# Designing a minibinder for a MarR family transcriptional regulator

The target is a MarR family transcriptional regulator.

Target sequence: MSEIDVLAGEALVADWRDLLARHAAAACALDRELGELHGLGMSEFEVLERLAEDEDAACDRLLRVQELAAMVHLSQSALSRLIGRLEKAGLVTRKMCELDRRGIYVTLTGDGRRRYEEARPLHREVLARTLAAPSGNPPGAVAPPRPEPAAPC

Starting binder: GKELEEEFRKALNRLKEVFKKYEEKLSEEQKKLVKKLIKFMESGNADGAYDVFNKLIDSGGLPEEFYYEFMKAFMRLMDVFDAIEDEEQ

Computed backbone of the complex, before any changes:
């Protein structure tokens, strides 16, 4: 392995670690602040947002659980548990579409829509603070000091 | 705990009963998919069960009555499974 190949690999790992750190910081802040002020986790908010966006697209097509899992980057079992919690809270419902018989669909309730709309400004504010921050480790740099752990959630 | 495990057994048995009721109306491939789904649930492999469930639904040609009864039974089974997983946390 050439010296150039080793340095490229080190830069790639540094970029990967920066991505992880930025995601962890954003996720931690979202979970804490949305949880505190709106009773929602980050993934719960993402599900509500995807459902609201699908509804706003004026599409007659209902969003299947399989499609939603891919959109929010969860396994189907993890999404199922999350949907169960949202349904128990009255924010979504699961339905079976009789006409096209294409599985289980999830829809936003009126309460779910209101909760999403109320939480959305905070969600955007948190993203602006956490994703606008400069990257900690530029590619190809000599091994910099390890980044600080993310603030506790 | 023990009550949720009994509800899981009841829900799984209901799914098996729906399969038995409609078995002769299903294609050989559809029967294989249902049997595979049941095996995944017996082993606690929810993601495997979801994958097979999606294949079964996407296969098309399911008898209408089987579709509705099987879907209801599957949704109930997954609700109970999820409650067990939540309790273990």

All structures and all judgments about binding here are computed, not measured.

## 1. Ala46Val, Glu64Pro, Glu85Arg

The starting binder is the first incumbent, the design to beat. Its Ala46, Glu64 and Glu85 only graze the target's Ser77, Arg101 and Arg81, respectively. Do these edits improve predicted binding?

No, they make it worse. Val46 rests against Ser77, and Pro64 stays peripheral. The binder's Arg85 lies against target Arg81, where the two positive charges probably repel.

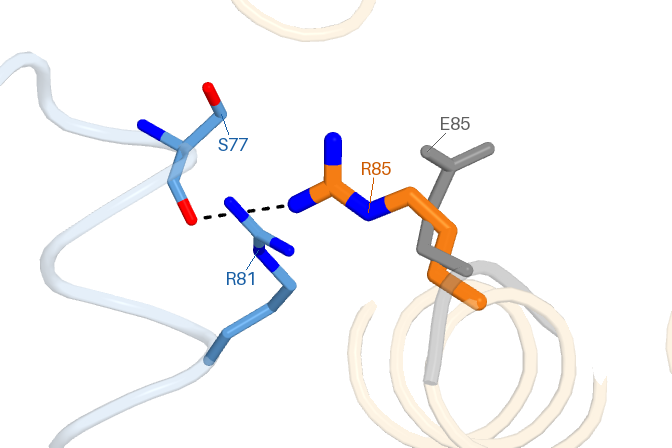
Glu85Arg near target Ser77 and Arg81, with the old side chain gray, the new one orange and target residues blue. Dashes in these pictures mark polar contacts in a single prediction; only those that persist from model to model count as bonds in the text.

## 2. Met71Phe, Glu85Thr

On the binder's fourth helix, Met71 lies across the target's strand residues Met96, Gly103 and Ile104, while Glu85 skims Arg81. Does this pair hurt predicted binding?

Yes, it suffers. Phe71 keeps the same partners and Thr85 meets Arg81, but the binder's Tyr67 loses its hydrogen bond to the Gly103 backbone. The rigid ring may crowd this patch.

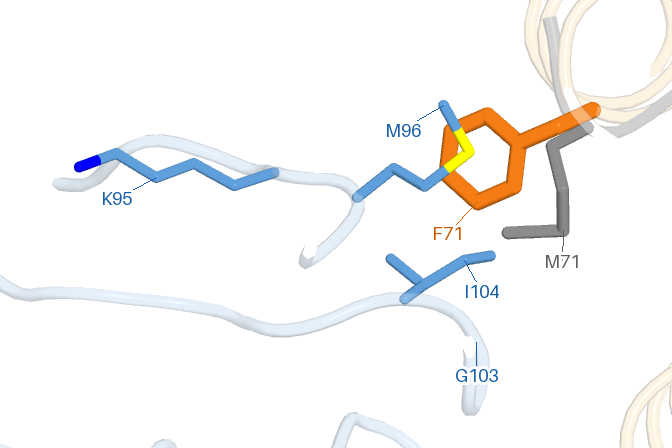
Met71Phe with target Lys95, Met96, Gly103 and Ile104.

## 3. Asp82Asn, Glu85Leu

The binder's Asp82 hydrogen-bonds to target Ser80 and touches Arg81, which Glu85 hardly reaches. Would these edits leave predicted binding unaffected?

No, it rises, and this variant becomes the incumbent. Asn82 keeps the Ser80 bond. Leu85 lies along Arg81 and bonds to it through its backbone, while the binder's Asp86 gains a salt bridge to Arg81 and Asp47 a bond to Ser75. Leucine plausibly suits arginine's hydrocarbon stem, though neither edit is tested alone.

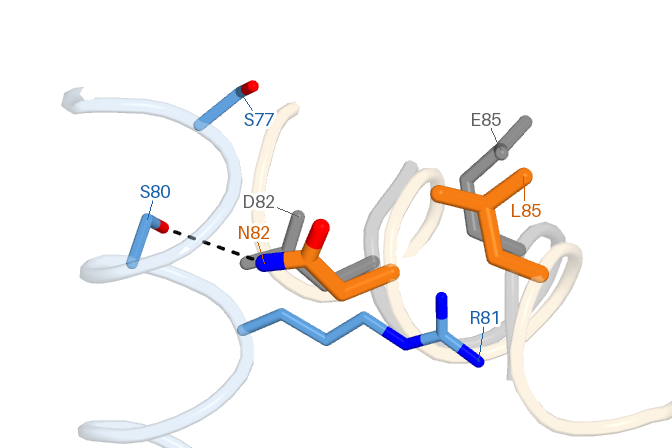
Asp82Asn and Glu85Leu with target Ser77, Ser80 and Arg81.

## 4. Ile57Leu, Leu85Arg

Ile57, on the binder's third helix, leans on target Arg102, and Leu85 holds Arg81. Is this variant a predicted downgrade?

Yes, a large one. Leu57 only brushes the target's Arg101, Arg102 and Gly103. The binder's Arg85 loses the backbone bond and again brings positive charge to Arg81, a likely penalty.

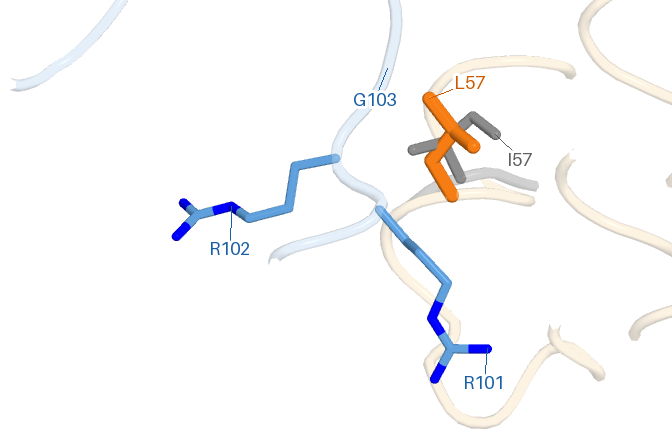
Ile57Leu with target Arg101, Arg102 and Gly103.

## 5. Asp51Val, Met75Phe, Asp86Glu

The binder's Asp51 grazes target Gln76, Met75 contacts Arg94 and Ile104, and Asp86 pairs with Arg81. Can the variant out-bind the incumbent in the model?

No, it falls far short. Val51 has no stable partner, Phe75 keeps only Ile104, and the longer Glu86 switches to the target's Arg85. The binder's Leu85 also loses its backbone bond, so a loosened hold on Arg81 may contribute.

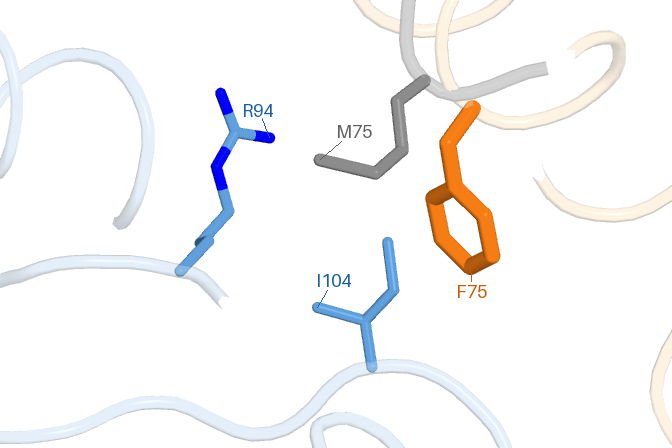
Met75Phe with target Arg94 and Ile104.

## 6. Asp47Thr, Tyr67Ser, Met71Val

The binder's Asp47 hydrogen-bonds to target Ser75 and Ser77. Tyr67 contacts Met96, Arg101 and Gly103, and Met71 covers Met96, Gly103 and Ile104. Do these edits improve predicted binding?

No, they make it much worse. Thr47 loses the bonds, Ser67 touches only Arg102, and Val71 only Met96. The variant appears to weaken a polar anchor and a nonpolar patch at once.

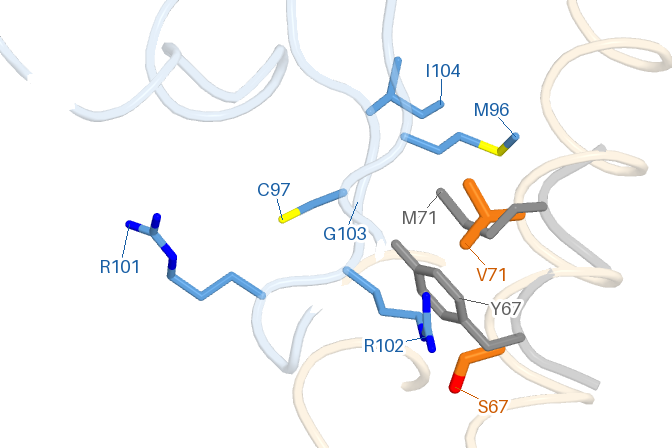
Met71Val and Tyr67Ser with target Met96, Cys97, Arg101, Arg102, Gly103 and Ile104.

## 7. Glu64Gln, Tyr67Phe, Met71Thr

The binder's Glu64 skims target Arg101, Tyr67 bonds to the Gly103 backbone, and Met71 spans Met96, Gly103 and Ile104. Does changing all three hurt predicted binding?

No, it helps, and the variant takes over as incumbent. Gln64 meets Glu98, Phe67 settles against Glu98, Arg102 and Gly103, and Thr71 retains Met96 and Ile104. The backbone bond from binder Leu62 moves from Arg101 to Arg102. Shedding a negative charge near Glu98 may help the region repack, but the credit is shared.

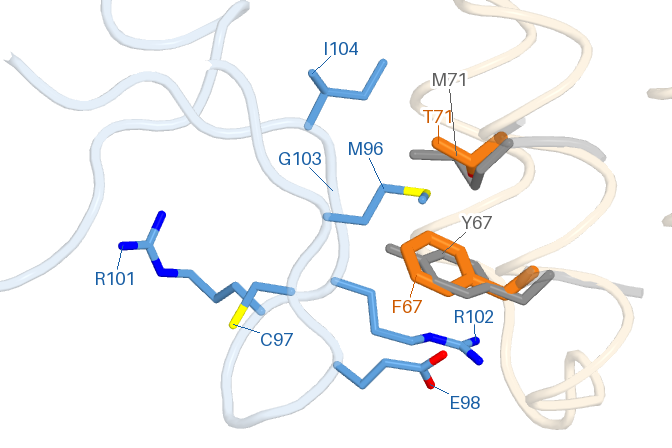
Tyr67Phe and Met71Thr with target Met96, Cys97, Glu98, Arg101, Arg102, Gly103 and Ile104.

## 8. Leu62Lys, Phe74Leu, Leu85Ile

The binder's loop residue Leu62 holds target Arg102, Phe74 has no lasting target contact, and Leu85 holds Arg81. Is predicted binding indifferent to these edits?

No, it drops. Lys62 hardly touches Arg102, and Leu74 remains out of contact. Ile85 still meets Arg81, but the backbone bond and binder Asp86's salt bridge vanish. Branching near the backbone may fit poorly here.

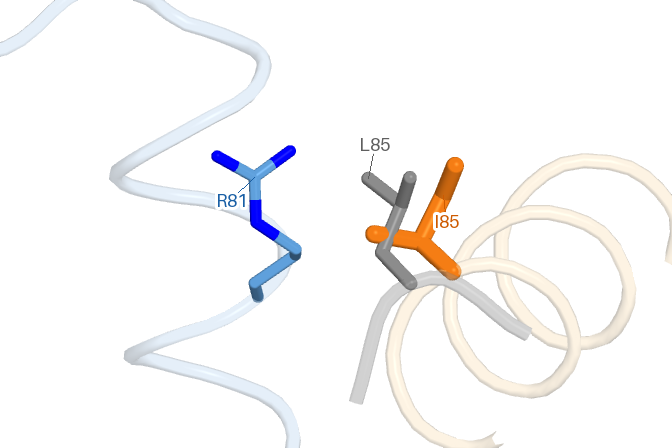
Leu85Ile with target Arg81.

## 9. Tyr50Phe, Asp58Glu, Phe67Tyr

The binder's Tyr50 covers target Gln76, Ser77 and Ser80, bonding to the last. Asp58 pairs with Arg64, and Phe67 contacts Glu98, Arg102 and Gly103. Should we expect a downgrade?

No, the prediction is essentially a lateral move, and the incumbent stays. Phe50 keeps the packing without the bond, Glu58 loses the salt bridge, and Tyr67 regains its Gly103 bond. Binder Asp86 also gains a bridge to target Arg85, so gains and losses may cancel.

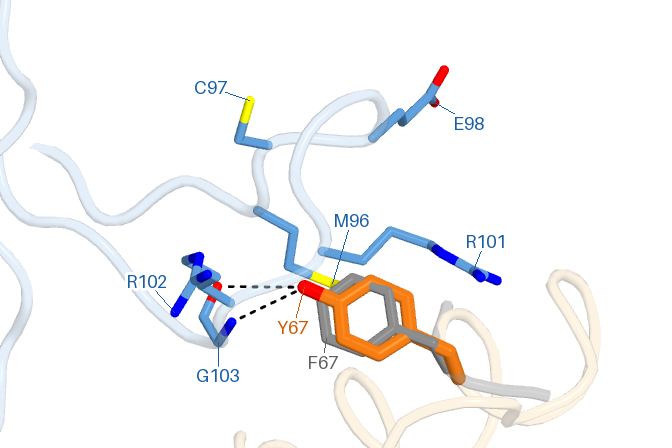
Phe67Tyr with target Met96, Cys97, Glu98, Arg101, Arg102 and Gly103.

## 10. Ala46Leu, Leu62Glu, Asn82Pro

The binder's Ala46 grazes target Ser77, Leu62 holds Arg102, and Asn82 bonds to Ser80. Is this variant predicted to out-bind the incumbent?

No, it trails badly. Leu46 reaches Ser77, but Glu62 loses steady contact and Pro82 gives up the Ser80 bond. Lacking a backbone NH, proline may also distort the fourth helix.

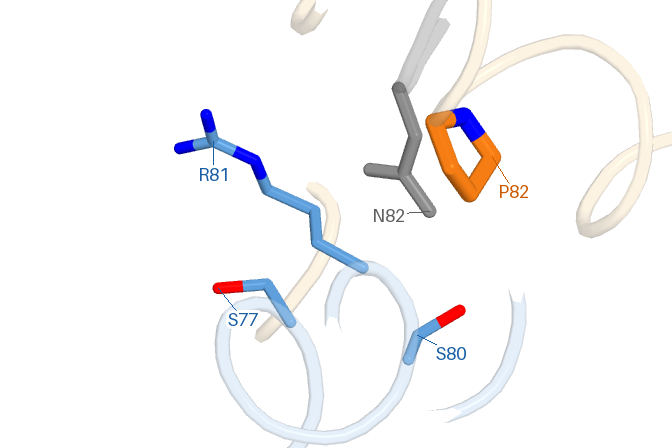
Asn82Pro with target Ser77, Ser80 and Arg81.

## 11. Glu28Asp, Tyr50Phe, Ile57Asn

Glu28, on the binder's second helix, makes no steady target contact. Tyr50 covers target Gln76, Ser77 and Ser80, and Ile57 now only brushes Arg102 and Gly103. Do these edits improve predicted binding?

Yes, and this is the new incumbent. Asp28 stays out of contact, Phe50 keeps all three partners without the Ser80 bond, and Asn57 rests against Arg102. A small polar residue may suit that charged loop, though no edit is isolated.

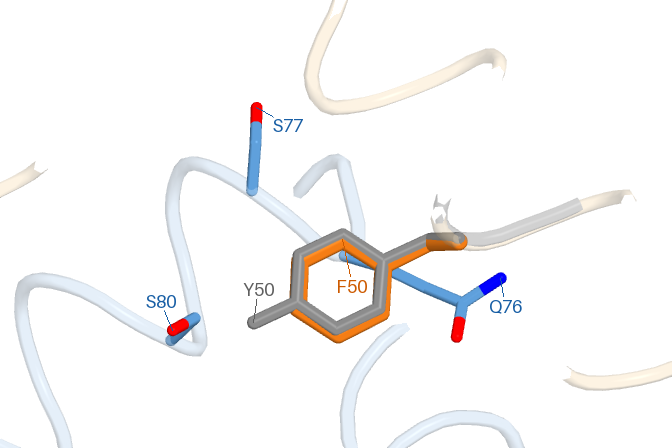
Tyr50Phe with target Gln76, Ser77 and Ser80.

## 12. Asn54Ile, Leu85Gln

The binder's Asn54 hydrogen-bonds to target Gln66 and Gln76, while Leu85 lies along Arg81. Do these replacements hurt in the model?

Yes, predicted binding suffers. Ile54 touches both glutamines, but its side chain cannot bond to them, and Gln85 barely reaches Arg81. Either loss could explain the decline.

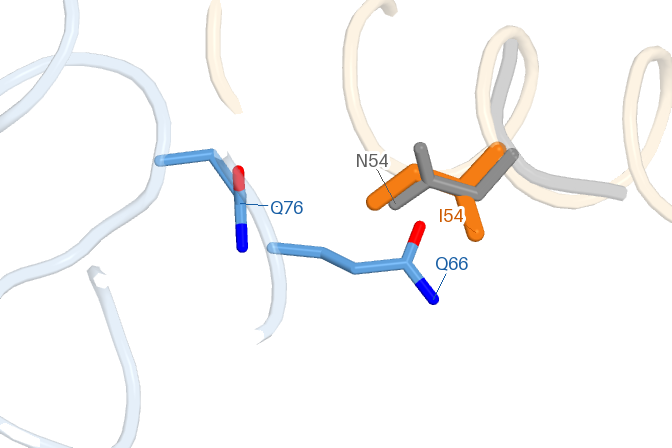
Asn54Ile with target Gln66 and Gln76.

## 13. Leu62Glu, Asp86Gln

The binder's Leu62 backbone bonds to target Arg102, and Asp86 pairs with Arg81. Would predicted binding stay the same?

No, it falls. Glu62 only skims Arg102, although its neighbors pick up bonds there, and binder Phe67 loses Cys97, Glu98 and Gly103. Neutral Gln86 cannot form a salt bridge and just grazes target Lys88. The new bonds apparently fail to compensate.

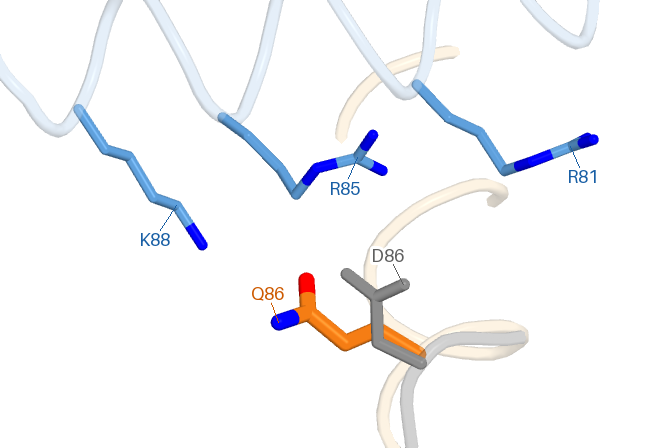
Asp86Gln with target Arg81, Arg85 and Lys88.

## 14. Pro63Arg, Met75Leu, Leu85Tyr

The binder's Pro63 brushes target Arg102, Met75 spans Arg94, Met96 and Ile104, and Leu85 holds Arg81. Does the model count this variant as a downgrade?

Yes, it does. Arg63 finds no steady partner, Leu75 loses Met96, and Tyr85 touches Arg81 without the backbone bond. Binder Leu62 also loses its Arg102 bond, perhaps because the proline helped shape the loop.

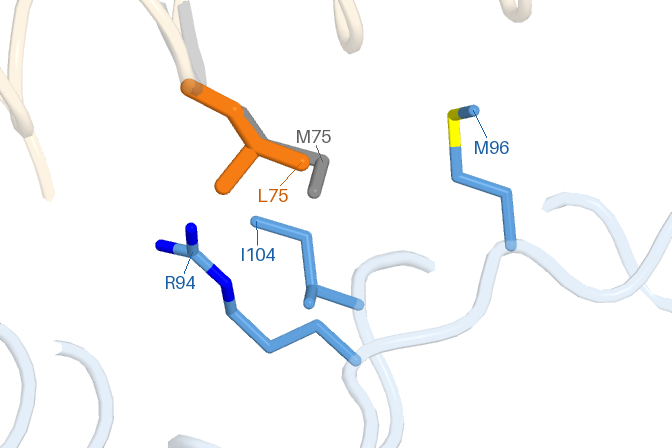
Met75Leu with target Arg94, Met96 and Ile104.

## 15. Asp47Glu, Phe50Ser, Asp58Glu

The binder's Asp47 bonds to target Ser75 and Ser77, Phe50 covers Gln76, Ser77 and Ser80, and Asp58 pairs with Arg64. Can this variant win on predicted binding?

No, it loses heavily. Glu47 still bonds to Ser77, but Ser50 touches only Gln76, and Glu58 loses the bridge. Since Glu58 appeared in an earlier tie, the missing ring is the stronger suspect.

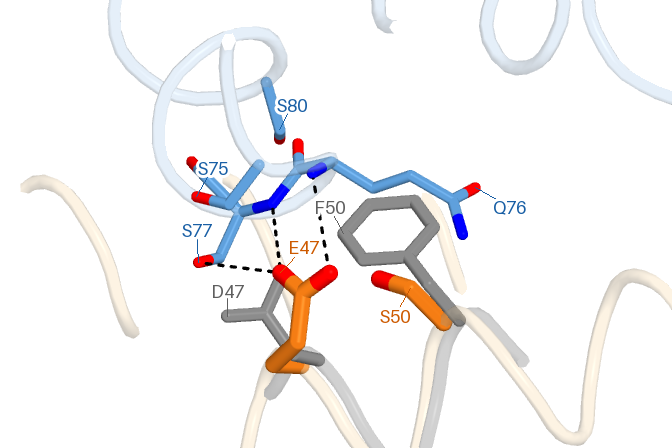
Asp47Glu and Phe50Ser with target Ser75, Gln76, Ser77 and Ser80.

## 16. Asn57Gln, Leu62Trp, Tyr68Trp

The binder's Asn57 and Leu62 both engage target Arg102, while Tyr68 lies on Met96 and Glu98. Do larger side chains improve predicted binding?

No, they worsen it. Gln57 adds a bond to Gln66 and Trp68 one to Glu98, while Trp62 loses the Arg102 bond. That loss may matter, but the contacts do not clearly explain the result.

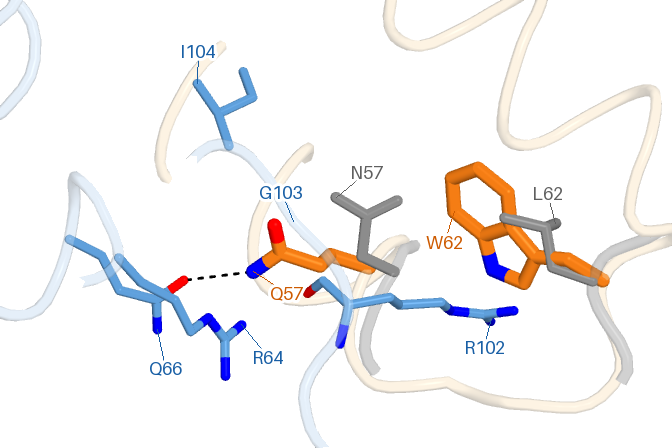
Asn57Gln and Leu62Trp with target Arg64, Gln66, Arg102, Gly103 and Ile104.

## 17. Asp47Thr, Asn54Arg

The binder's Asp47 bonds to target Ser75 and Ser77, and Asn54 to Gln66 and Gln76. Does this pair hurt predicted binding?

Yes, severely. The model cannot place the binder reliably, so the new contacts are unknown. Disturbing both polar anchors on the third helix is a plausible cause.

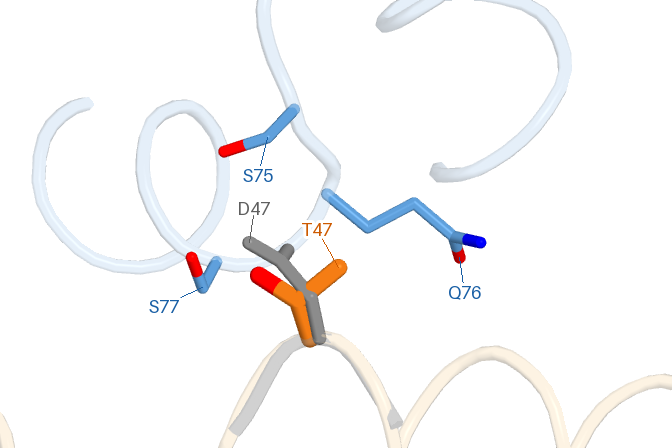
Asp47Thr, laid onto the incumbent's pose, with target Ser75, Gln76 and Ser77.

## 18. Phe50Tyr, Gln64His, Asp79Gln

The binder's Phe50 covers target Gln76, Ser77 and Ser80, Gln64 touches Glu98, and Asp79 pairs with Arg94. Would these edits leave predicted binding intact?

No, it drops sharply. Tyr50 restores the Ser80 bond and His64 keeps Glu98, but Gln79 loses steady contact, and binder Met75 also slips off Arg94. Tyr50 served in earlier incumbents, so the broken salt bridge is a likelier cause.

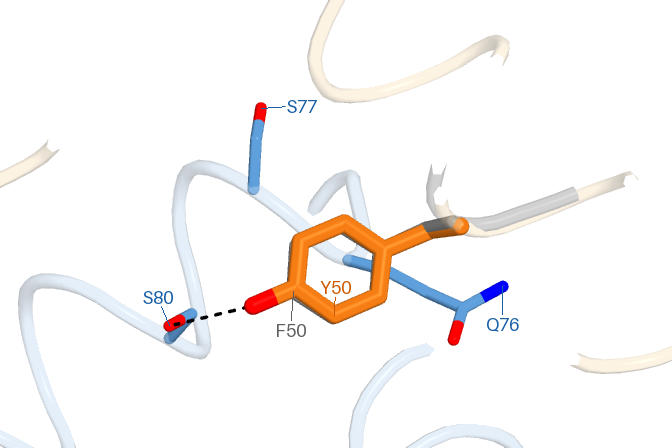
Phe50Tyr with target Gln76, Ser77 and Ser80.

## What this target wants

The best design is variant 11, which carries Glu28Asp, Tyr50Phe, Ile57Asn, Glu64Gln, Tyr67Phe, Met71Thr, Asp82Asn and Glu85Leu. It is predicted to bind far better than the starting binder, with a confidently modelled interface.

Final binder: GKELEEEFRKALNRLKEVFKKYEEKLSDEQKKLVKKLIKFMESGNADGAFDVFNKLNDSGGLPQEFFYEFTKAFMRLMDVFNAILDEEQ

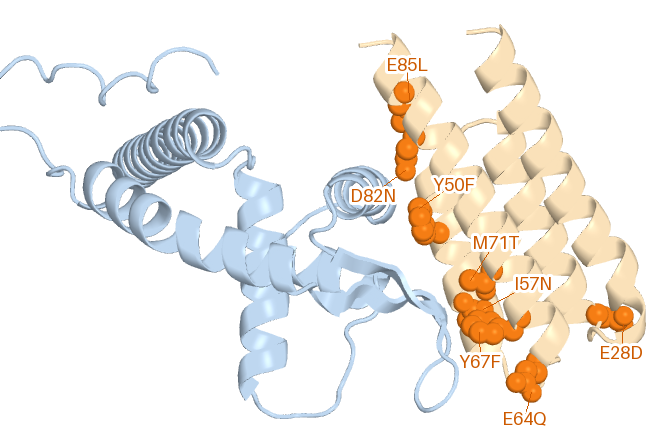
The final complex, with the target pale blue, the binder pale orange and side chains that differ from the start as orange spheres.

On the binder's third helix, the predictions favor short hydrogen-bonding side chains: Asp47 for target Ser75 and Ser77, and Asn54 for Gln66 and Gln76. They favor an aromatic ring at binder position 50, with its hydroxyl dispensable, and Asn57 and Leu62 beside target Arg102.

On the fourth helix, they favor Phe67, Tyr68, compact Thr71 and flexible Met75 over the target surface around Met96 and Ile104, with neutral Gln64 by Glu98. The binder's Asp79 and Asp86 pair with target Arg94 and Arg81, Asn82 bonds to Ser80, and Leu85 lies along Arg81. Asp58's bridge to target Arg64 looks more negotiable.

The predictions disfavor arginine at binder position 85, proline at 82, threonine at 47, serine in place of the rings at 50 or 67, charged or bulky replacements for Leu62, and neutralizing Asp79 or Asp86. Because every variant combines edits, each of these preferences remains an inference.